Biochemist: The target is a DUF739 family protein from Acidaminococcus intestini.

Its sequence is MLRMCKICAMIHSYSKENEKEVIKVPYDYTKLRGRIKERFGTETAFAKAVHMNRTSLSLRLTGLREFTQGQILLFANVLEIPYCLIGDYFFTIKHSKTNKKGVK

The starting minibinder is SDFEGLDEEDPIILQQAFDWLDVVIFWIREAIRKRASEATKEQTREELESVRSKYPKYLRLSAGFRRDMRLGEALLRELMAQ

Folding the sequences together gives this model.
Amino acid sequence: MLRMCKICAMIHSYSKENEKEVIKVPYDYTKLRGRIKERFGTETAFAKAVHMNRTSLSLRLTGLREFTQGQILLFANVLEIPYCLIGDYFFTIKHSKTNKKGVK
Amino acid sequence: SDFEGLDEEDPIILQQAFDWLDVVIFWIREAIRKRASEATKEQTREELESVRSKYPKYLRLSAGFRRDMRLGEALLRELMAQ
């Protein structure tokens, strides 16, 4: 459980973002992937449009690697996502387990 | 209320708040570097205020979030002075 005394950990993540697993809150990229398919047909076509290789894109969409802030803005611009919706596409929190009762 | 019940969800939502604020701060820095238009300046102002408005609980409870909001506000003032 994270406590408020973990503020130092968040500050340290800004300076050590290269190799630390500080941000592992699994975000749900279902909406982003849907937008990619709608606008580009395939993730391969989209990766080409944003000048990212397919492996790098897959790592981010599966949550094994973070998006950088620059990548988020580039993706939002290319996909024509209004910036007020960035949270919905890139920061939707996913439930950590699927063993809860499907209450949705 | 003054306690607000820091629940198990609060660290996750606070991380969302930090992540979103980081994007807005990055956008303001890029706008400064590019000498952005007046329209873009207003958009960055509106977006920073949206983050502030969405997370008032963490403005009260998180010194780190307050500090990052103040950084964003200082950068916005710098942008507006261009």

Structural biologist: Every structure here is predicted, and every binding outcome is inferred from those predictions rather than measured.

Biochemist: With the starting binder as our template, what is the expected outcome of F26Y?

Structural biologist: Probably much weaker binding. F26, in the binder's first helix, rests against target Q69 and G70. Tyrosine adds only a hydroxyl, yet the binder can no longer be placed reliably, and the contacts don't reveal why.

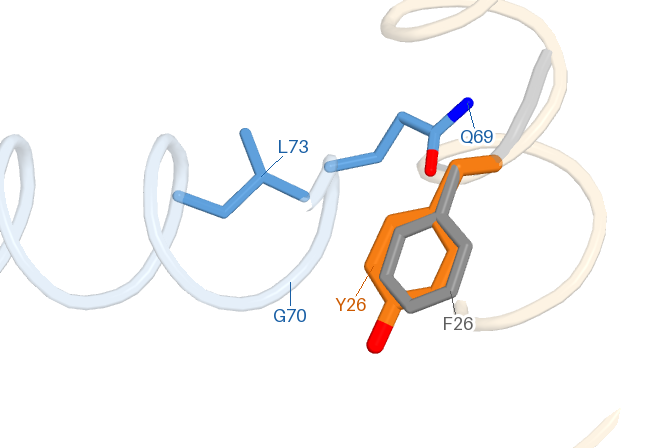
F26Y overlaid on the template's pose near target Q69, G70 and L73, with the old side chain gray, the new one orange and target residues blue. Only one of the repeated predictions is pictured each time, with dashes for its possible hydrogen bonds; a bond that most other predictions lack is treated as absent in the text.

Biochemist: How does F26I compare with the template?

Structural biologist: It is predicted to bind far worse, with no dependable docking. Isoleucine stays hydrophobic, but its short, branched shape may not cover target Q69 and G70 as a flat ring does.

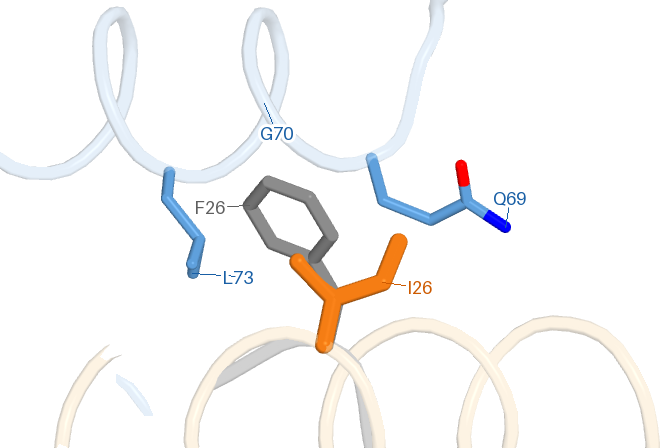
F26I overlaid on the template's pose, beside target Q69, G70 and L73.

Biochemist: True or false: L14F would favor binding.

Structural biologist: False; predicted binding falls. Binder L14, in the first helix, has no consistent target partner, and phenylalanine leaves the binding mode uncertain. No specific lost contact explains this.

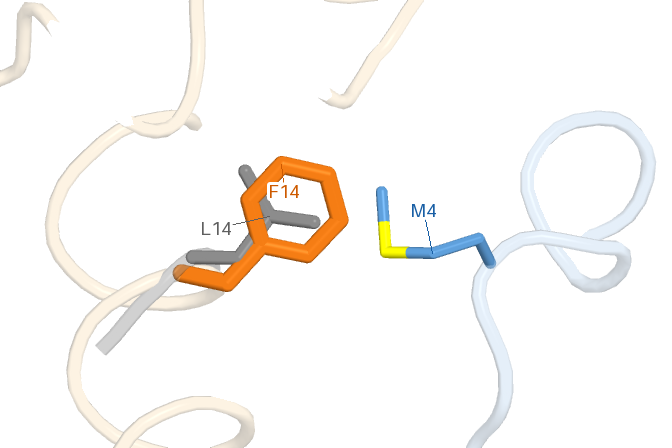
L14F superimposed on the template's pose, with target M4.

Biochemist: Is the binder improved by F18W?

Structural biologist: It appears not; modelled binding worsens sharply. Binder F18, also in the first helix, makes no lasting target contact, and with tryptophan the complex is poorly defined. The larger ring may be hard to accommodate.

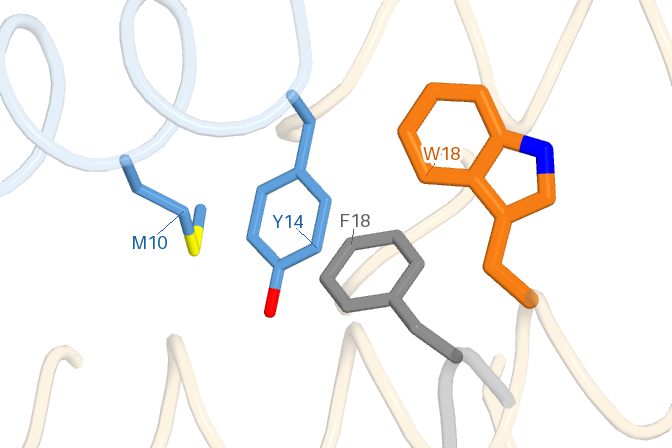
F18W with target M10 and Y14.

Biochemist: Does D22F improve complementarity at the interface?

Structural biologist: No, expected binding is much worse. Binder D22 only grazes target Q69 from the first helix. Phenylalanine yields no trustworthy arrangement, perhaps because a bulky hydrophobe is a poor neighbor for that polar amide.

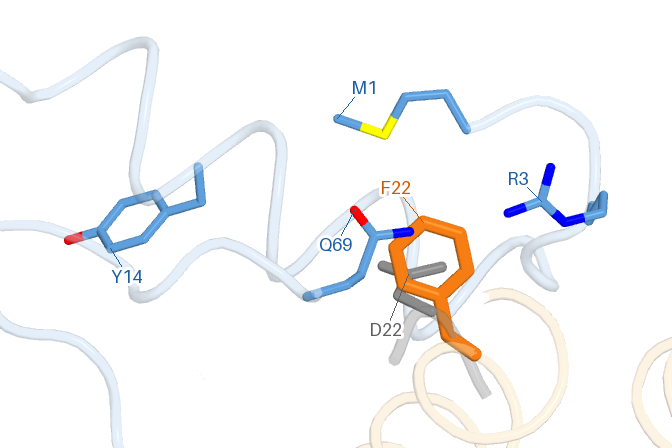
D22F with target M1, R3, Y14 and Q69.

Biochemist: Is the D19Q design going to bind worse?

Structural biologist: Yes, far worse by prediction. Binder D19, in the first helix, hydrogen-bonds to target Y27 and lies against both Y27 and F91. With glutamine the docking becomes uncertain; its extra length and lack of charge may spoil that bond.

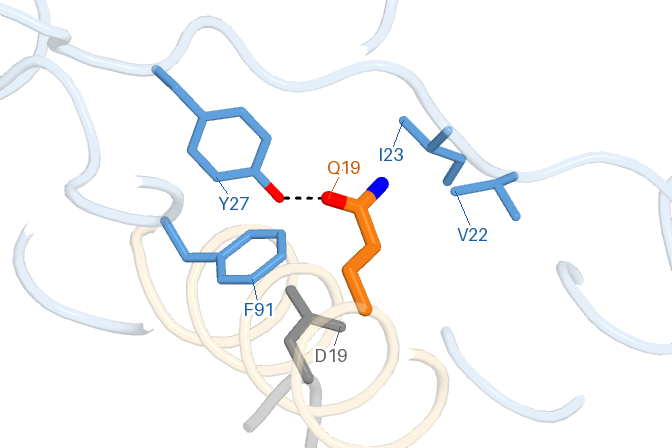
D19Q with target V22, I23, Y27 and F91.

Biochemist: What should we expect from Q15F?

Structural biologist: Probably a large loss of binding. Binder Q15, in the first helix, brushes target I23 and Y27. A ring could in principle extend that contact, but no convincing complex emerges, possibly for lack of room.

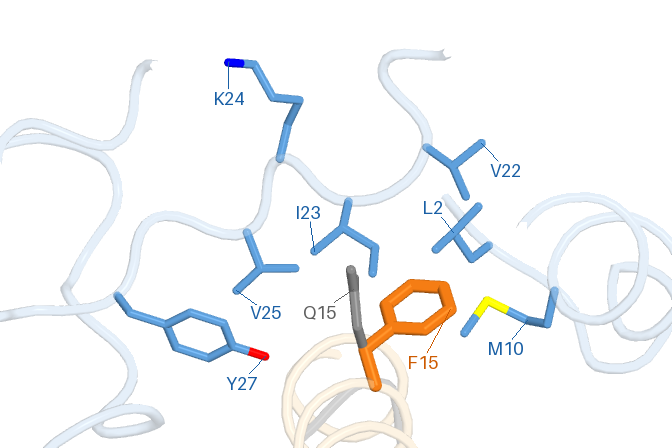
Q15F overlaid on the template's pose, among target residues including I23, V25 and Y27.

Biochemist: Following I13R, how does the binder compare?

Structural biologist: It is predicted to bind far better, and this design becomes the template. Like the isoleucine, the arginine in the first helix only skims target I93. However, the binder shifts, bringing its P11 against target I7, its I12 against target V25 and its F18 against target Y14. The benefit therefore seems indirect: a charged residue at this fringe may favor a better seating of the helix.

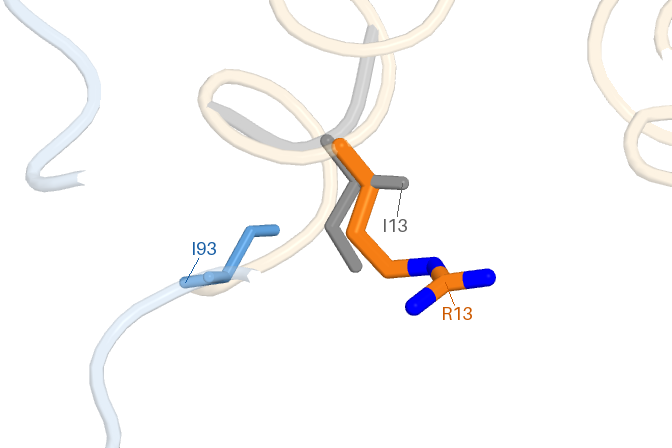
I13R beside target I93, with the old binder overlaid on the new pose.

Biochemist: True or false: on this template, L14W would favor binding.

Structural biologist: False; computed binding drops steeply. Binder L14 now sits against target I11, whereas the tryptophan design has no reliable placement. Together with L14F, this suggests that aromatic bulk fits poorly here.

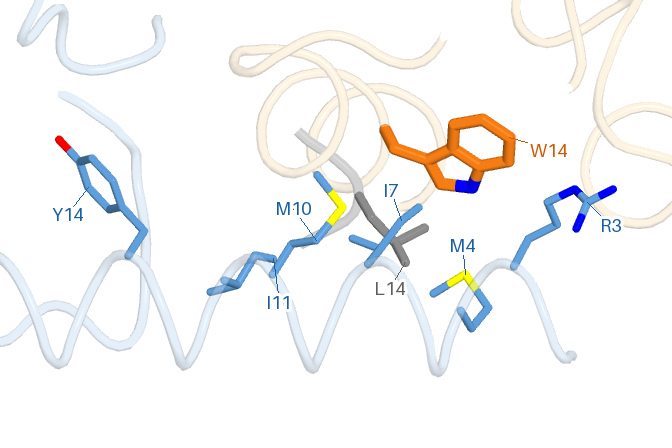
L14W among target residues including I7, M10, I11 and Y14.

Biochemist: Is the binder improved by F26D?

Structural biologist: Apparently not; predicted binding is far poorer, and the docking is in doubt. A small, charged aspartate probably cannot replace the broad surface that the ring lays over target Q69 and G70.

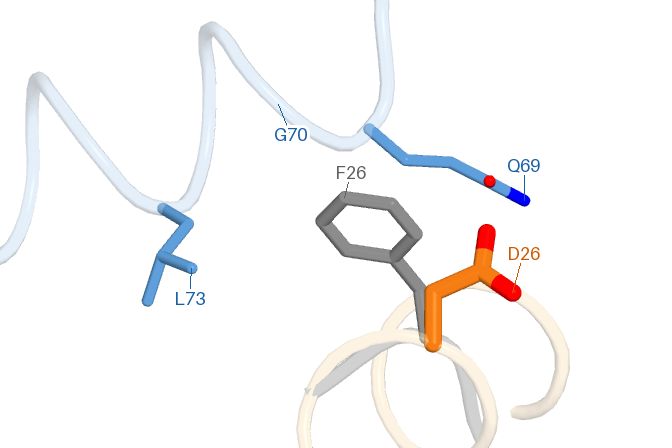
F26D superimposed on the template's pose, near target Q69, G70 and L73.

Biochemist: Does F26Y improve complementarity with I13R present?

Structural biologist: No, modelled binding is again much worse. Phenylalanine still meets target Q69 and G70, while tyrosine leaves the complex unresolved, so I13R alone does not make the hydroxyl tolerable.

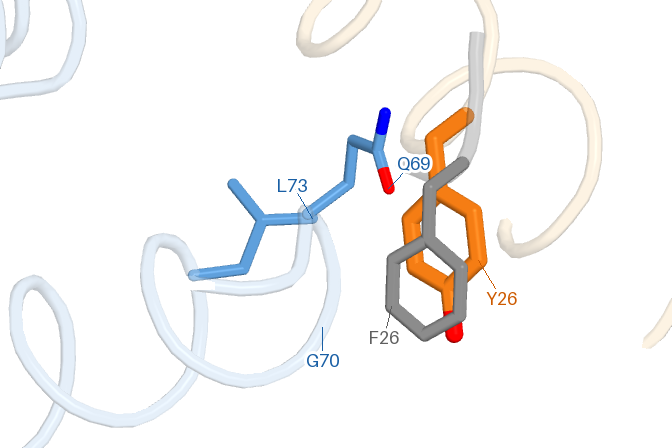
F26Y with target Q69, G70 and L73.

Biochemist: Is the D19W design going to bind worse?

Structural biologist: Yes, a large loss is expected, with no clear binding mode. Tryptophan cannot accept a hydrogen bond from target Y27 as aspartate can, and may crowd target F91. Since glutamine also fares badly, the site seems to prefer a short carboxylate.

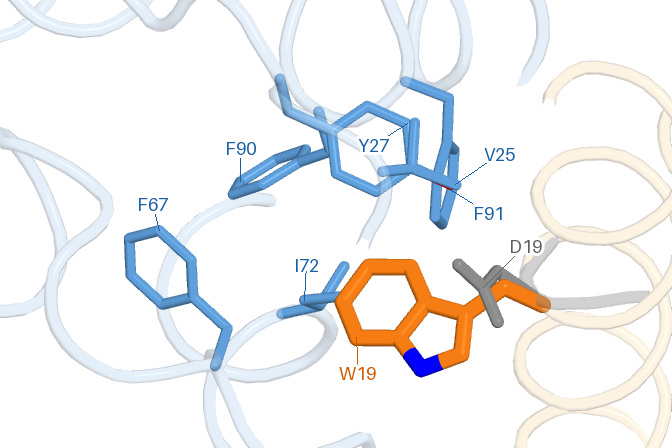
D19W overlaid on the template's pose, among target residues including Y27, F90 and F91.

Biochemist: What is the expected outcome of E47A?

Structural biologist: Probably much stronger binding, so it joins I13R in the template. Both glutamate and alanine touch target Y83 from the binder's second helix. Elsewhere, binder Q43 and S50 gain hydrogen bonds to the backbones of target Y83 and C84, respectively, and the backbone of binder D22 gains one to target Q69. Binder S62 gives up its hydrogen bond and packing with target I11. Trimming a long, charged side chain to helix-friendly alanine may let the second helix settle more closely.

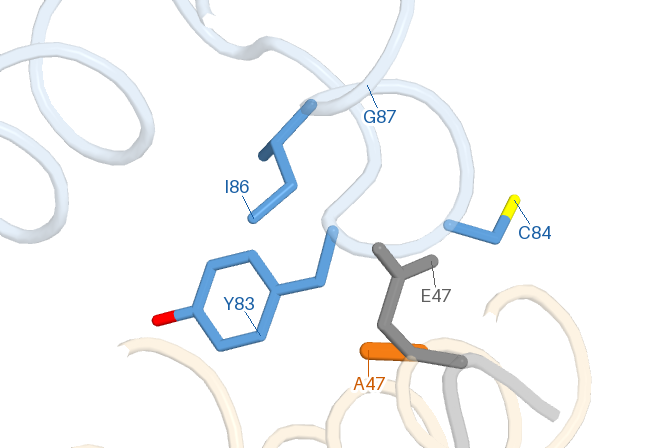
E47A with target Y83, C84, I86 and G87.

Biochemist: How does F26Y compare with this template?

Structural biologist: It is predicted to bind comparably and is not carried forward. Tyrosine now keeps the ring's contacts with target Q69 and G70, though binder E8 loses its salt bridge to target R3. The hydrogen bonds that accompany E47A may steady the complex enough to tolerate a substitution that the earlier templates cannot.

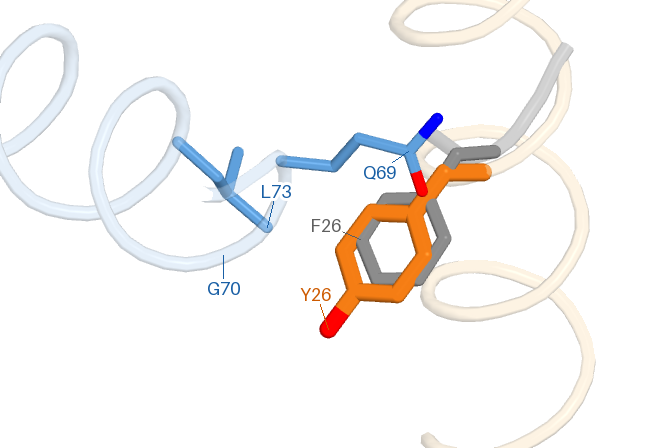
F26Y beside target Q69, G70 and L73.

Biochemist: True or false: T40M would favor binding.

Structural biologist: False; computed binding is about the same, so the template stands. Binder T40, in the second helix, scarcely reaches target Y83, while methionine lies against it. The cost of ordering a flexible side chain may offset that added contact.

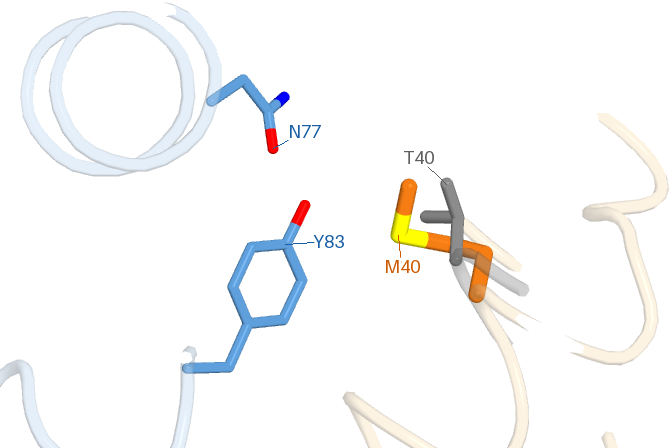
T40M with target N77 and Y83.

Biochemist: Is the binder improved by D7S?

Structural biologist: It appears not; predicted binding hardly changes, and aspartate stays. Binder D7, in a loop, makes only glancing contact with target I7. Serine has no regular partner, suggesting that this contact contributes little.

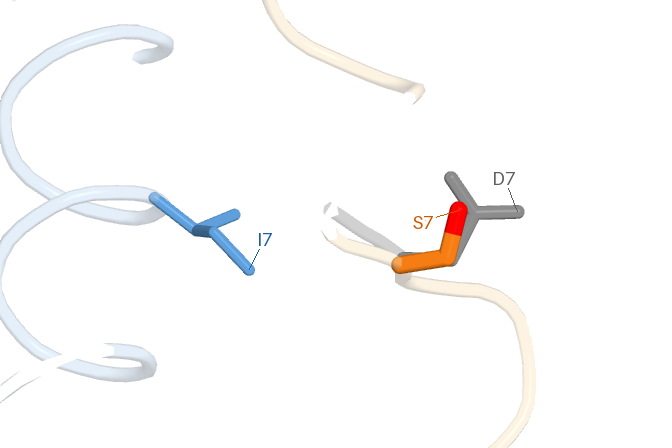
D7S near target I7.

Biochemist: Which design is best overall?

Structural biologist: The one carrying I13R+E47A, which is predicted to bind far better than the start and has a confidently modelled interface.

Its sequence is SDFEGLDEEDPIRLQQAFDWLDVVIFWIREAIRKRASEATKEQTREALESVRSKYPKYLRLSAGFRRDMRLGEALLRELMAQ

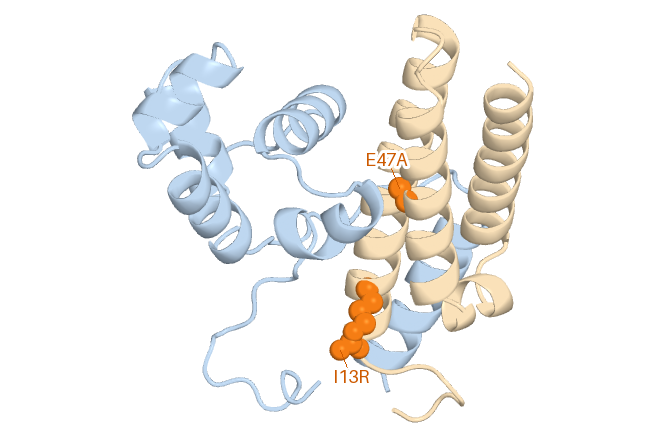
The whole final complex, with the target pale blue, the binder pale orange and the I13R+E47A side chains as orange spheres.

Biochemist: What does this target want from a binder?

Structural biologist: The predictions favor a first helix with a hydrophobic face. Binder W20 and V23 gather around target F91, and binder W27 lies against target I72, L73, A76, Y83 and I86. Binder position 26 suits an aromatic ring over target Q69 and G70, with phenylalanine the safer choice and tyrosine tolerated only once E47A is present. Binder P11, I12, L14, Q15 and F18 extend the packing across the target's N-terminal region.

Polar contacts surround that face: binder D19 with target Y27, binder Q16 with the backbone of target F91, and binder E8 with target R3. The second helix adds hydrogen bonds to the target backbone through binder Q43 and S50.

At the margins, the predictions favor arginine at binder position 13 and alanine at 47, apparently for the contacts they allow elsewhere. They disfavor replacing binder D19, removing the ring at 26, or adding aromatic bulk at 14, 15, 18 or 22.